How can a small helical protein grip a surface that mixes aromatic rings and methionines with acidic loops and glycines, which offer only their backbone? That is the problem posed by this site on a transcobalamin-like C-terminal domain-containing protein. Covering nonpolar groups releases water, but any polar group buried along with them needs a new partner.

The target sequence is: MFSKKRTTLTITILILTASALSGCTSDTEPLAEDEIGDLSVVVTLDFVDQGNQTANLADRLNDGSITFDPVHVAPNVTAYRVMEALQLRENFTIDVTYYVGMGAFVHTIDGVSGADDWSTYWGFYHEGEMADVGASSFEITSDTNLSWIITPA

The starting design, a minibinder of 77 residues, is: SLAARIIASFIPAATKGGNIPRLRELIREYGEELEKLEAEGKDESDQDYAMVLALKENAEEALEEAEERAAEEEEQQ

In silico complex, binder last:
């Protein structure tokens, strides 16, 4: 499993706000009132052949994948915020490493990670094609279909 | 690694805009992070080290391109 999670959180603390000392655990918040709106975001997770390794979603998968009911957001909410809202609503976890400039690199979804040598990773897709920015920079501006798929590098 | 470089090519808008001051700050911050990881005994075999190195290299390439465009625009004056 991805053992570098704790090391990454320690390094993220070096970004050094007062809240960094409490950053031993990540606090995910529900969408704020001003983040809720009319734009429909449909997210699919595709575990490919690793669905049996999922921590909480295993009995909901269809052929390794699950498509959730829409998340309804205001304009300019990020795809990453949509994922945070889904993890609360749908009872699964996402694990991330924060890198300056990239924001959250999602490496583990519901306990399933990409390979340690990065031969596979969680790819982020928009309308069936790999997104050209990371989820922390992907702002929702219209009704949108997003996917996270275990992807060969 | 090649995989880290491929993944790092999805760097968010900060590098795509060609913002020279932001790129210089990112490169400095990545360098400091690599120094911290090296002090912990880590190298390119470590996933975080490989990613930060790849992000730094991508930002350096973007900075070079941005500086070239800026120099060309200045010569047109």
């Amino acid at each position: 499993m991805f053992s570098k999670k704790r090391t990454t959180l320690t390094i993220t603390i070096l970004i050094l706000t007062a809240s960094a000392l409490s950053g031993c655990t990540s606090d995910t918040e529900p969408l704020a009132e001003d983040e809720i709106g009319d734009l429909s975001v449909v997210v699919t997770l595709d575990f490919v052949d690793q669905g049996n390794q999922t921590a909480n979603l295993a009995d909901r998968l269809n052929d390794g994948s699950i498509t959730f009911d829409p998340v309804h957001v205001a304009p300019n909410v990020t795809a990453y915020r949509v994922m945070e809202a889904l993890q609360l609503r749908e009872n699964f976890t996402i694990d991330v490493t924060y890198y300056v400039g990239m924001g959250a690199f999602v490496h583990t979804i519901d306990g399933v990670s990409g390979a340690d040598d990065w031969s596979t990773y969680w790819g982020f897709y928009h309308e069936g094609e790999m997104a050209d920015v990371g989820a922390s920079s992907f702002e929702i501006t219209s009704d949108t279909n997003l996917s996270w798929i275990i992807t060969p590098a | 690694s090649l995989a880290a470089r491929i993944i790092a090519s999805f760097i968010p808008a900060a590098t795509k805009g060609g913002n020279i001051p932001r790129l210089r700050e990112l490169i400095r911050e990545y360098g400091e992070e690599l120094e911290k990881l090296e002090a912990e005994g880590k190298d390119e075999s470590d996933q975080d080290y490989a990613m930060v190195l790849a992000l730094k290299e991508n930002a350096e390439e973007a900075l070079e391109e941005a500086e070239e465009r800026a120099a060309e625009e200045e010569e047109q004056q």

Every structure and binding outcome here is predicted from models of the complex, and none is measured. Initially, binder helix 3 lies against target Y99, F105 and W118, helix 2 meets target V100, and helix 1 and the following loop reach target W118, G101, M102 and D132. All replacements are in the binder, and each variant is built from and compared with the working design, the best one so far.

What happens when S goes to H at position 9, in helix 1?

Prediction: The variant ranks about level with the starting design, which stays in place. Serine has no consistent partner, whereas the longer histidine rests against target Y121 and M130, and binder R5 gains a hydrogen bond to the backbone of target A153. These added contacts bring no clear advantage.

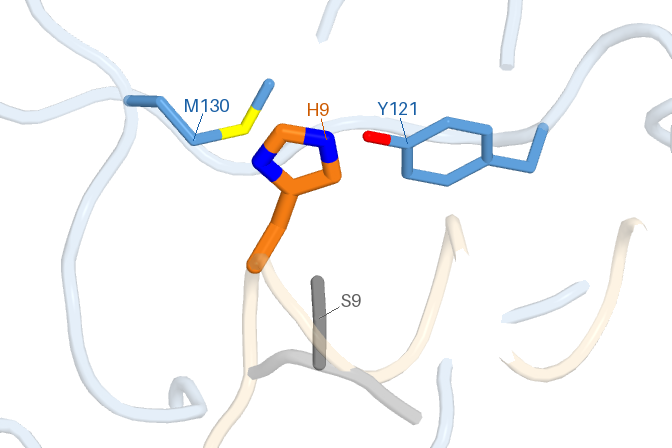
S to H at position 9, overlaid near target Y121 and M130, with the old side chain gray, the new one orange and target residues blue. Here and below, any dashes link polar atoms that lie close in one sampled model; only those that persist from model to model count as bonds in the text.

What does L to A at position 26, in helix 2, do?

Prediction: It is expected to reduce affinity sharply. Leucine only grazes target V100 and G101, yet with alanine the binder cannot be placed reliably. The lost bulk may support this edge of the interface or the binder's own fold.

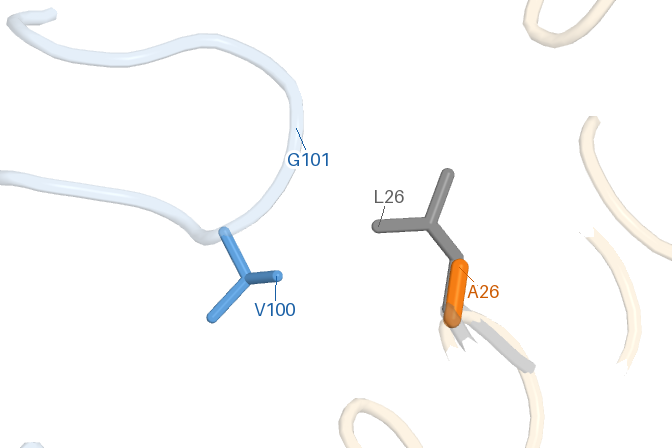
L to A at position 26, laid onto the earlier pose beside target V100 and G101.

What about L to W at position 26?

Prediction: This variant ranks higher and becomes the working design. Tryptophan lies against target V100 and G101, which leucine only brushes, although binder P12 loses contact with target M102. Glycine leaves its backbone accessible, and a broad ring plausibly covers that surface well, a reading that also fits the poor result with alanine.

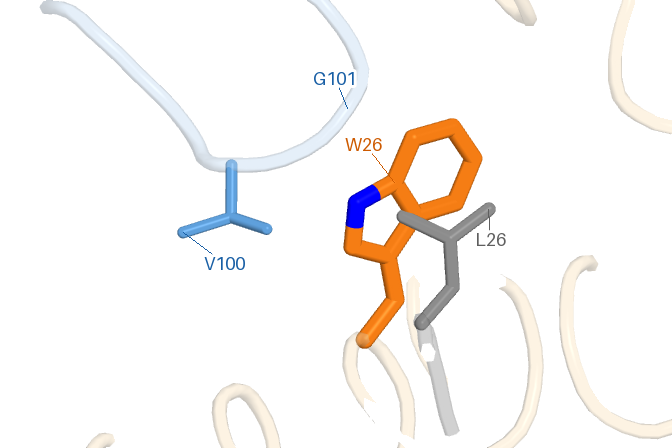
L to W at position 26, with target V100 and G101.

How do I to M at position 6, in helix 1, and E to V at position 29, in helix 2, fare together?

Prediction: The pair is computed to be strongly unfavorable. Beforehand, binder I6 has no lasting contact and E29 touches target V100; afterward, no dependable binding arrangement emerges. Valine's low preference for helices could contribute, but the two effects cannot be separated.

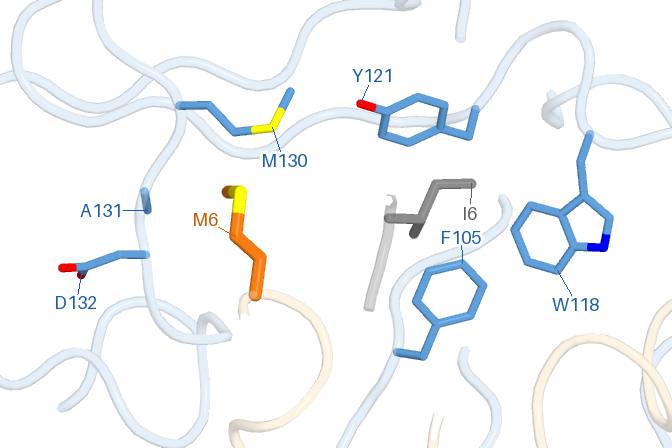
I to M at position 6, laid onto the earlier pose near target F105, W118, Y121 and M130.

What follows from K to M at position 36, in helix 2, with L to Y at position 55, in helix 3?

Prediction: The variant ranks far lower. Binder K36 has no regular target partner, while L55 sits against target Y99, and replacing both leaves the binder's placement uncertain. A larger, more polar ring may fit poorly beside Y99, though the methionine could also matter.

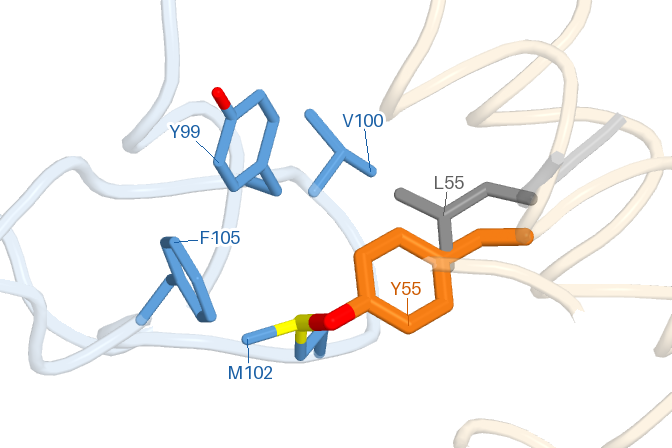
L to Y at position 55, with target Y99, V100, M102 and F105.

What is the effect of E to N at position 40, in helix 2?

Prediction: Expected affinity is essentially unchanged, and the replacement is not kept. Neither side chain steadily engages the target, so removing this negative charge presumably matters little to the interface.

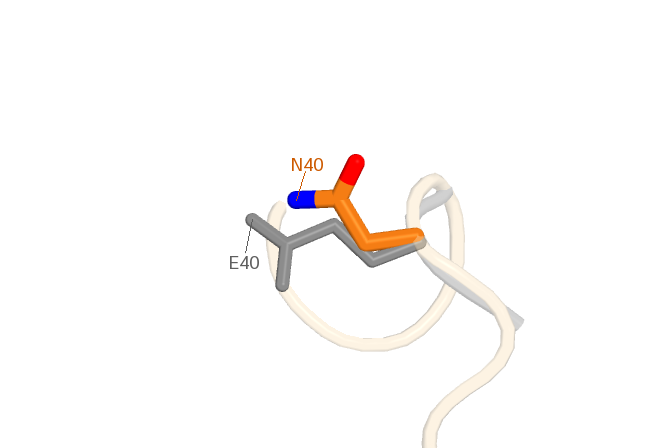
E to N at position 40, overlaid, with no target residue close enough to draw.

How does helix 2 respond to E to Y at position 29 and Y to H at position 30?

Prediction: Together they are predicted to destabilize the complex severely. Both original residues touch target V100, and binder Y30 also hydrogen bonds to its backbone. The variant yields no trustworthy model of binding. Histidine may be too short to reproduce the bond made by tyrosine, but position 29 could be equally responsible.

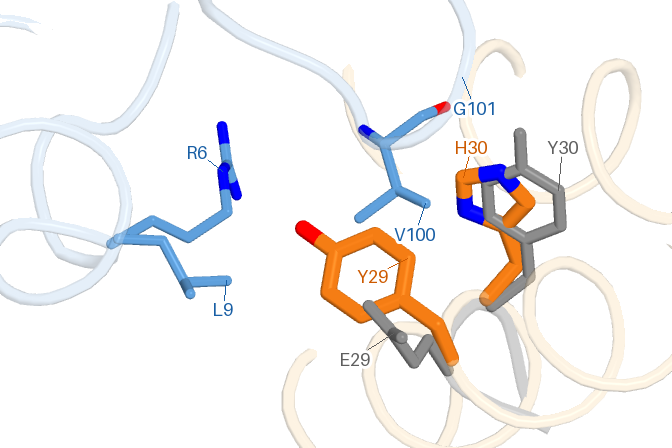
E to Y at position 29 and Y to H at position 30, laid onto the earlier pose near target V100 and G101.

What if helix 3 takes Q to M at position 47 and M to F at position 51?

Prediction: This combination ranks lower. Binder Q47 hydrogen bonds to the backbone of target A115 and D116; methionine lacks its amide and keeps only the contact with target W118. Binder F51 retains contacts with target Y99, M102 and F105 but loses W118. The binder shifts, bringing its I6 against target F105. A looser hold on the loop around W118 is a plausible cause, and either replacement could contribute.

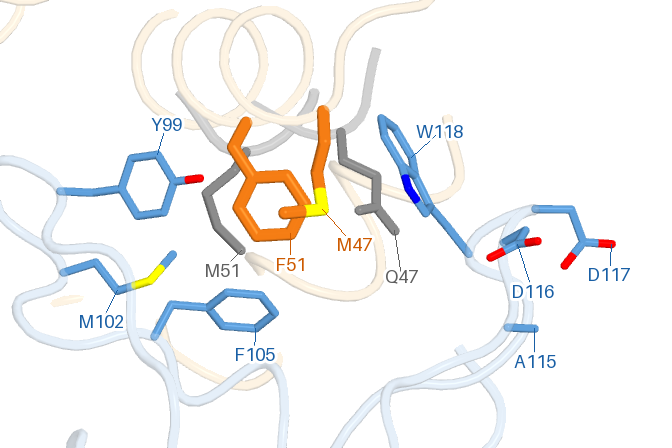
Q to M at position 47 and M to F at position 51, with target Y99, F105, A115, D116 and W118.

What comes of pairing S to H at position 9 with Q to R at position 47?

Prediction: The pair is expected to enhance affinity, and both enter the working design. Binder H9 reaches target M130, which serine does not. Binder R47 gives up glutamine's hydrogen bond to target D116 but keeps the one to A115, still lies along D116 and W118, and bonds to W118 through its own backbone. Its positive charge may suit this acidic loop.

The binder also repositions: its L2, R5 and I6 meet target S119, A153 and F105, respectively, while its M51 leaves target M102. Histidine alone makes little difference in the starting design, which suggests that the gain needs arginine or the combination.

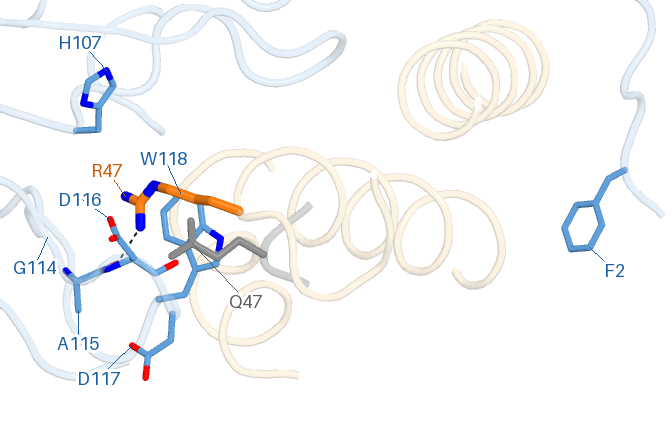
Q to R at position 47, with target A115, D116, D117 and W118.

Where do I to M at position 11, in the loop after helix 1, and A to V at position 50, in helix 3, lead?

Prediction: They are computed to be favorable, and both are carried forward. Binder M11 covers target G101 as well as the M102 that isoleucine touches, and V50 settles against target W118, which alanine hardly reaches. Binder H9 gains hydrogen bonds to target Y121 and, backbone to backbone, D132. Binder F10 adds target F124, while A3 loses target W118. Both replacements seem to fill out the nonpolar packing, but their shares are unknown.

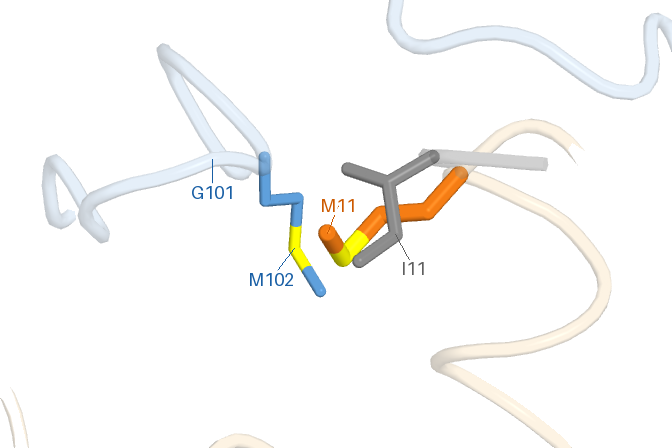
I to M at position 11, with target G101 and M102.

How do F to Y at position 10, in helix 1, and R to P at position 47 compare with the working design?

Prediction: The variant ranks about the same and is not adopted. Tyrosine keeps most of phenylalanine's packing and bonds to the backbone of target W122, but loses target F124 and the backbone bond to G134. Proline drops the bond to target A115 while preserving the D116 and W118 interactions. Binder A3 regains target W118, and H9 loses its bond to target D132. Gains and losses may roughly cancel.

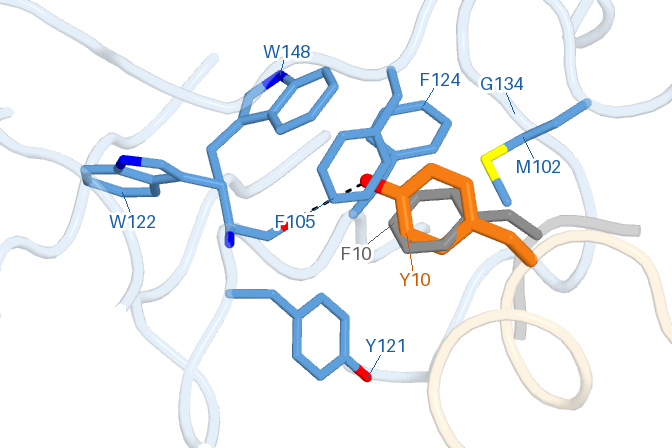
F to Y at position 10, with target F105, Y121, W122, F124 and G134.

And if I to L at position 6 accompanies R to P at position 47?

Prediction: This pairing is expected to reduce affinity greatly. Binder I6 touches target F105, W118, Y121 and A153, whereas leucine reaches only W118, and proline now holds only target D116. Binder L2, R5 and H9 lose contacts too. Since proline is tolerated alongside Y10, the altered branching at position 6 is the likelier cause, though it is not tested alone.

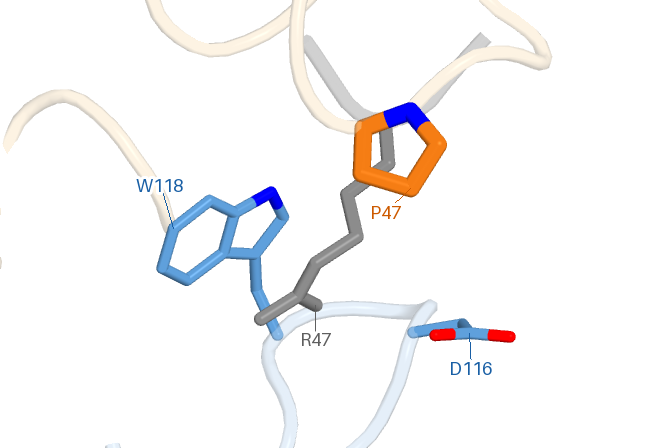
R to P at position 47, overlaid near target D116 and W118.

What results from W to F at position 26 with V to I at position 50?

Prediction: The variant ranks much lower. Phenylalanine still meets target V100 and G101, but isoleucine, though larger than valine, only skims target W118. Binder L2 loses target S119 and R5 loses target A153, while binder P12 and M51 pick up target G101 and F105, respectively. Changes of shape at either position may alter how helix 1 is seated.

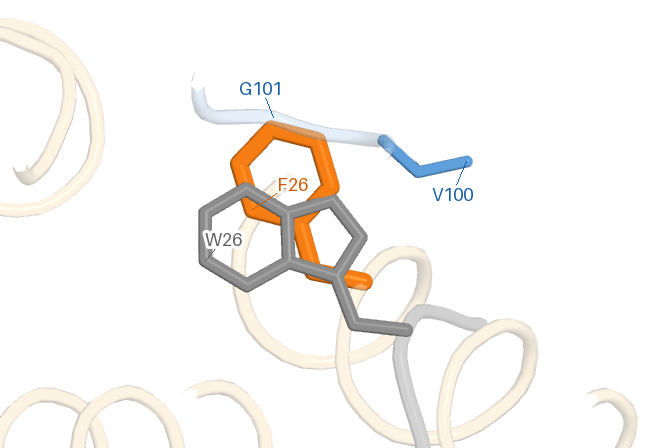
W to F at position 26, with target V100 and G101.

What about L to V at position 2, in helix 1, with L to F at position 55?

Prediction: The replacements are computed to be highly unfavorable. Binder L2 ordinarily touches target W118, S119 and A153, and L55 touches target Y99, but the variant finds no convincing placement. Both variants with a ring at position 55 fare badly, hinting at crowding, although each carries a second replacement.

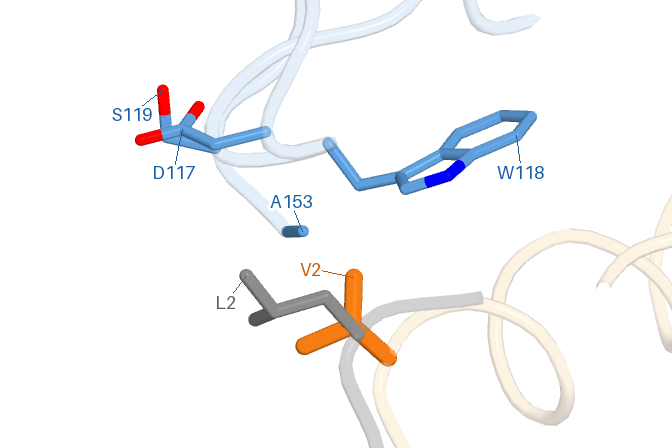
L to V at position 2, with target D117, W118, S119 and A153.

What does P to K at position 12, in the loop after helix 1, do?

Prediction: It is predicted to destabilize the complex markedly. Like proline, lysine scarcely reaches target D132, and no salt bridge forms despite the opposite charges. Binder L55 gains target M102, but L2 loses target S119 and R5 loses target A153. The local contacts do not explain the result; proline's rigid ring may hold the loop in a shape that positions helix 1.

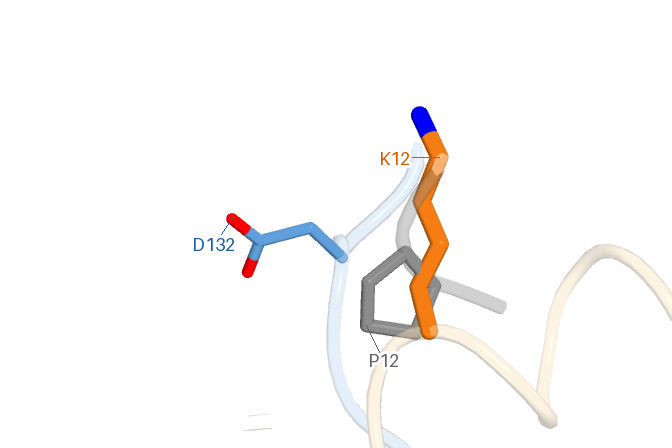
P to K at position 12, with target D132.

How do P to G at position 12 and D to E at position 48, in helix 3, fare?

Prediction: They rank far below the working design. Glycine only brushes target D132 and V133, while glutamate keeps aspartate's hydrogen bond to target Y99 and adds packing there. Binder M51 gains target F105, but L2 and R5 suffer the same losses as with lysine at position 12. This again suggests a structural role for proline, without clearing glutamate.

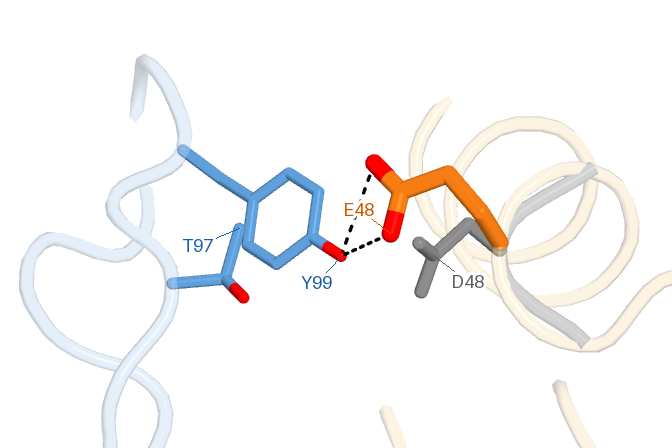
D to E at position 48, with target T97 and Y99.

What if helix 1 carries R to Q at position 5 and F to L at position 10?

Prediction: A large reduction in affinity is expected. Glutamine loses arginine's packing and hydrogen bond with target A153. Binder F10 nestles among target M102, F105, Y121, F124 and G134, of which leucine keeps only Y121. Binder L2, I6 and H9 also shed contacts, although M51 gains target F105. Helix 1 appears to loosen, through either replacement or both.

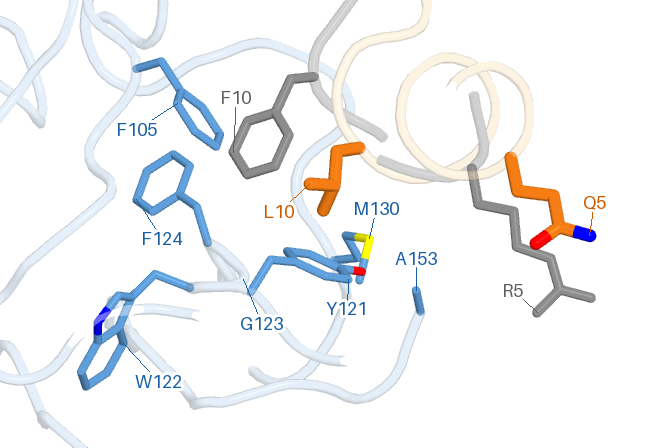
R to Q at position 5 and F to L at position 10, with target F105, Y121, F124 and A153.

What is the effect of F to I at position 10?

Prediction: It is computed to be roughly neutral, so phenylalanine stays. Isoleucine touches only target M102 and F105, binder H9 loses both hydrogen bonds, and binder A3 regains target W118. The thinner contacts do not account for the unchanged ranking, but an aromatic ring seems dispensable here.

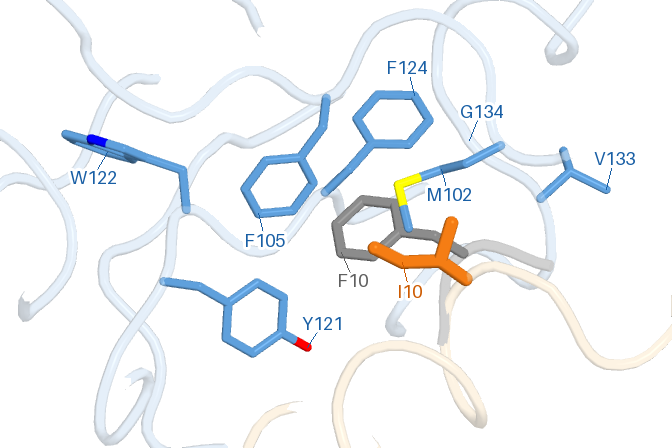
F to I at position 10, with target M102, F105, Y121, F124 and G134.

The best design overall ranks far higher than the start, and its interface is modeled with confidence. It carries S to H at position 9, I to M at position 11, L to W at position 26, Q to R at position 47 and A to V at position 50.

Its sequence is: SLAARIIAHFMPAATKGGNIPRLREWIREYGEELEKLEAEGKDESDRDYVMVLALKENAEEALEEAEERAAEEEEQQ

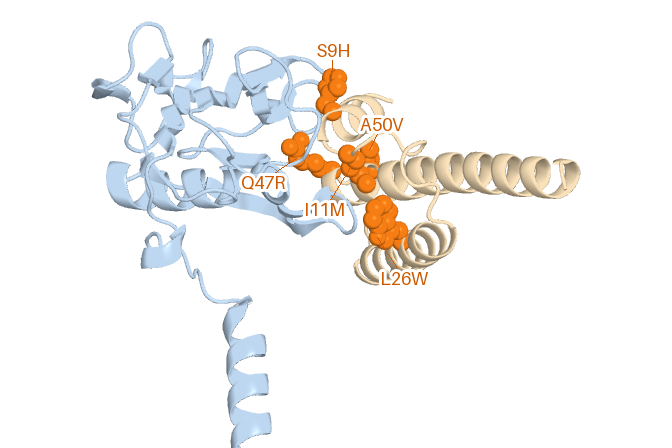
The whole final complex, with the target pale blue, the binder pale orange and side chains that differ from the start as orange spheres.

What, then, does this target want from a binder?

The predictions favor closely fitted nonpolar side chains, bordered by hydrogen bonds to the target's backbone. Over target V100, G101 and M102, that means a broad tryptophan at binder position 26 and methionine at 11, with E29 and the hydrogen-bonding Y30 retained. At the acidic loop bearing target W118, they favor arginine at 47 and a compact valine at 50. Target Y99 takes a hydrogen bond from binder D48 and packing from M51, V52 and L55.

In binder helix 1, L2, R5 and I6 gather around target A153, H9 bonds to target Y121 and D132, and position 10 accepts phenylalanine or isoleucine, or tyrosine when paired with P47.

The predictions argue against shrinking position 26 or replacing P12, even though proline hardly touches the target. More tentatively, because the evidence comes from paired replacements, they disfavor aromatic rings at 51 and 55 and seemingly mild swaps among branched side chains at 2, 6 and 50.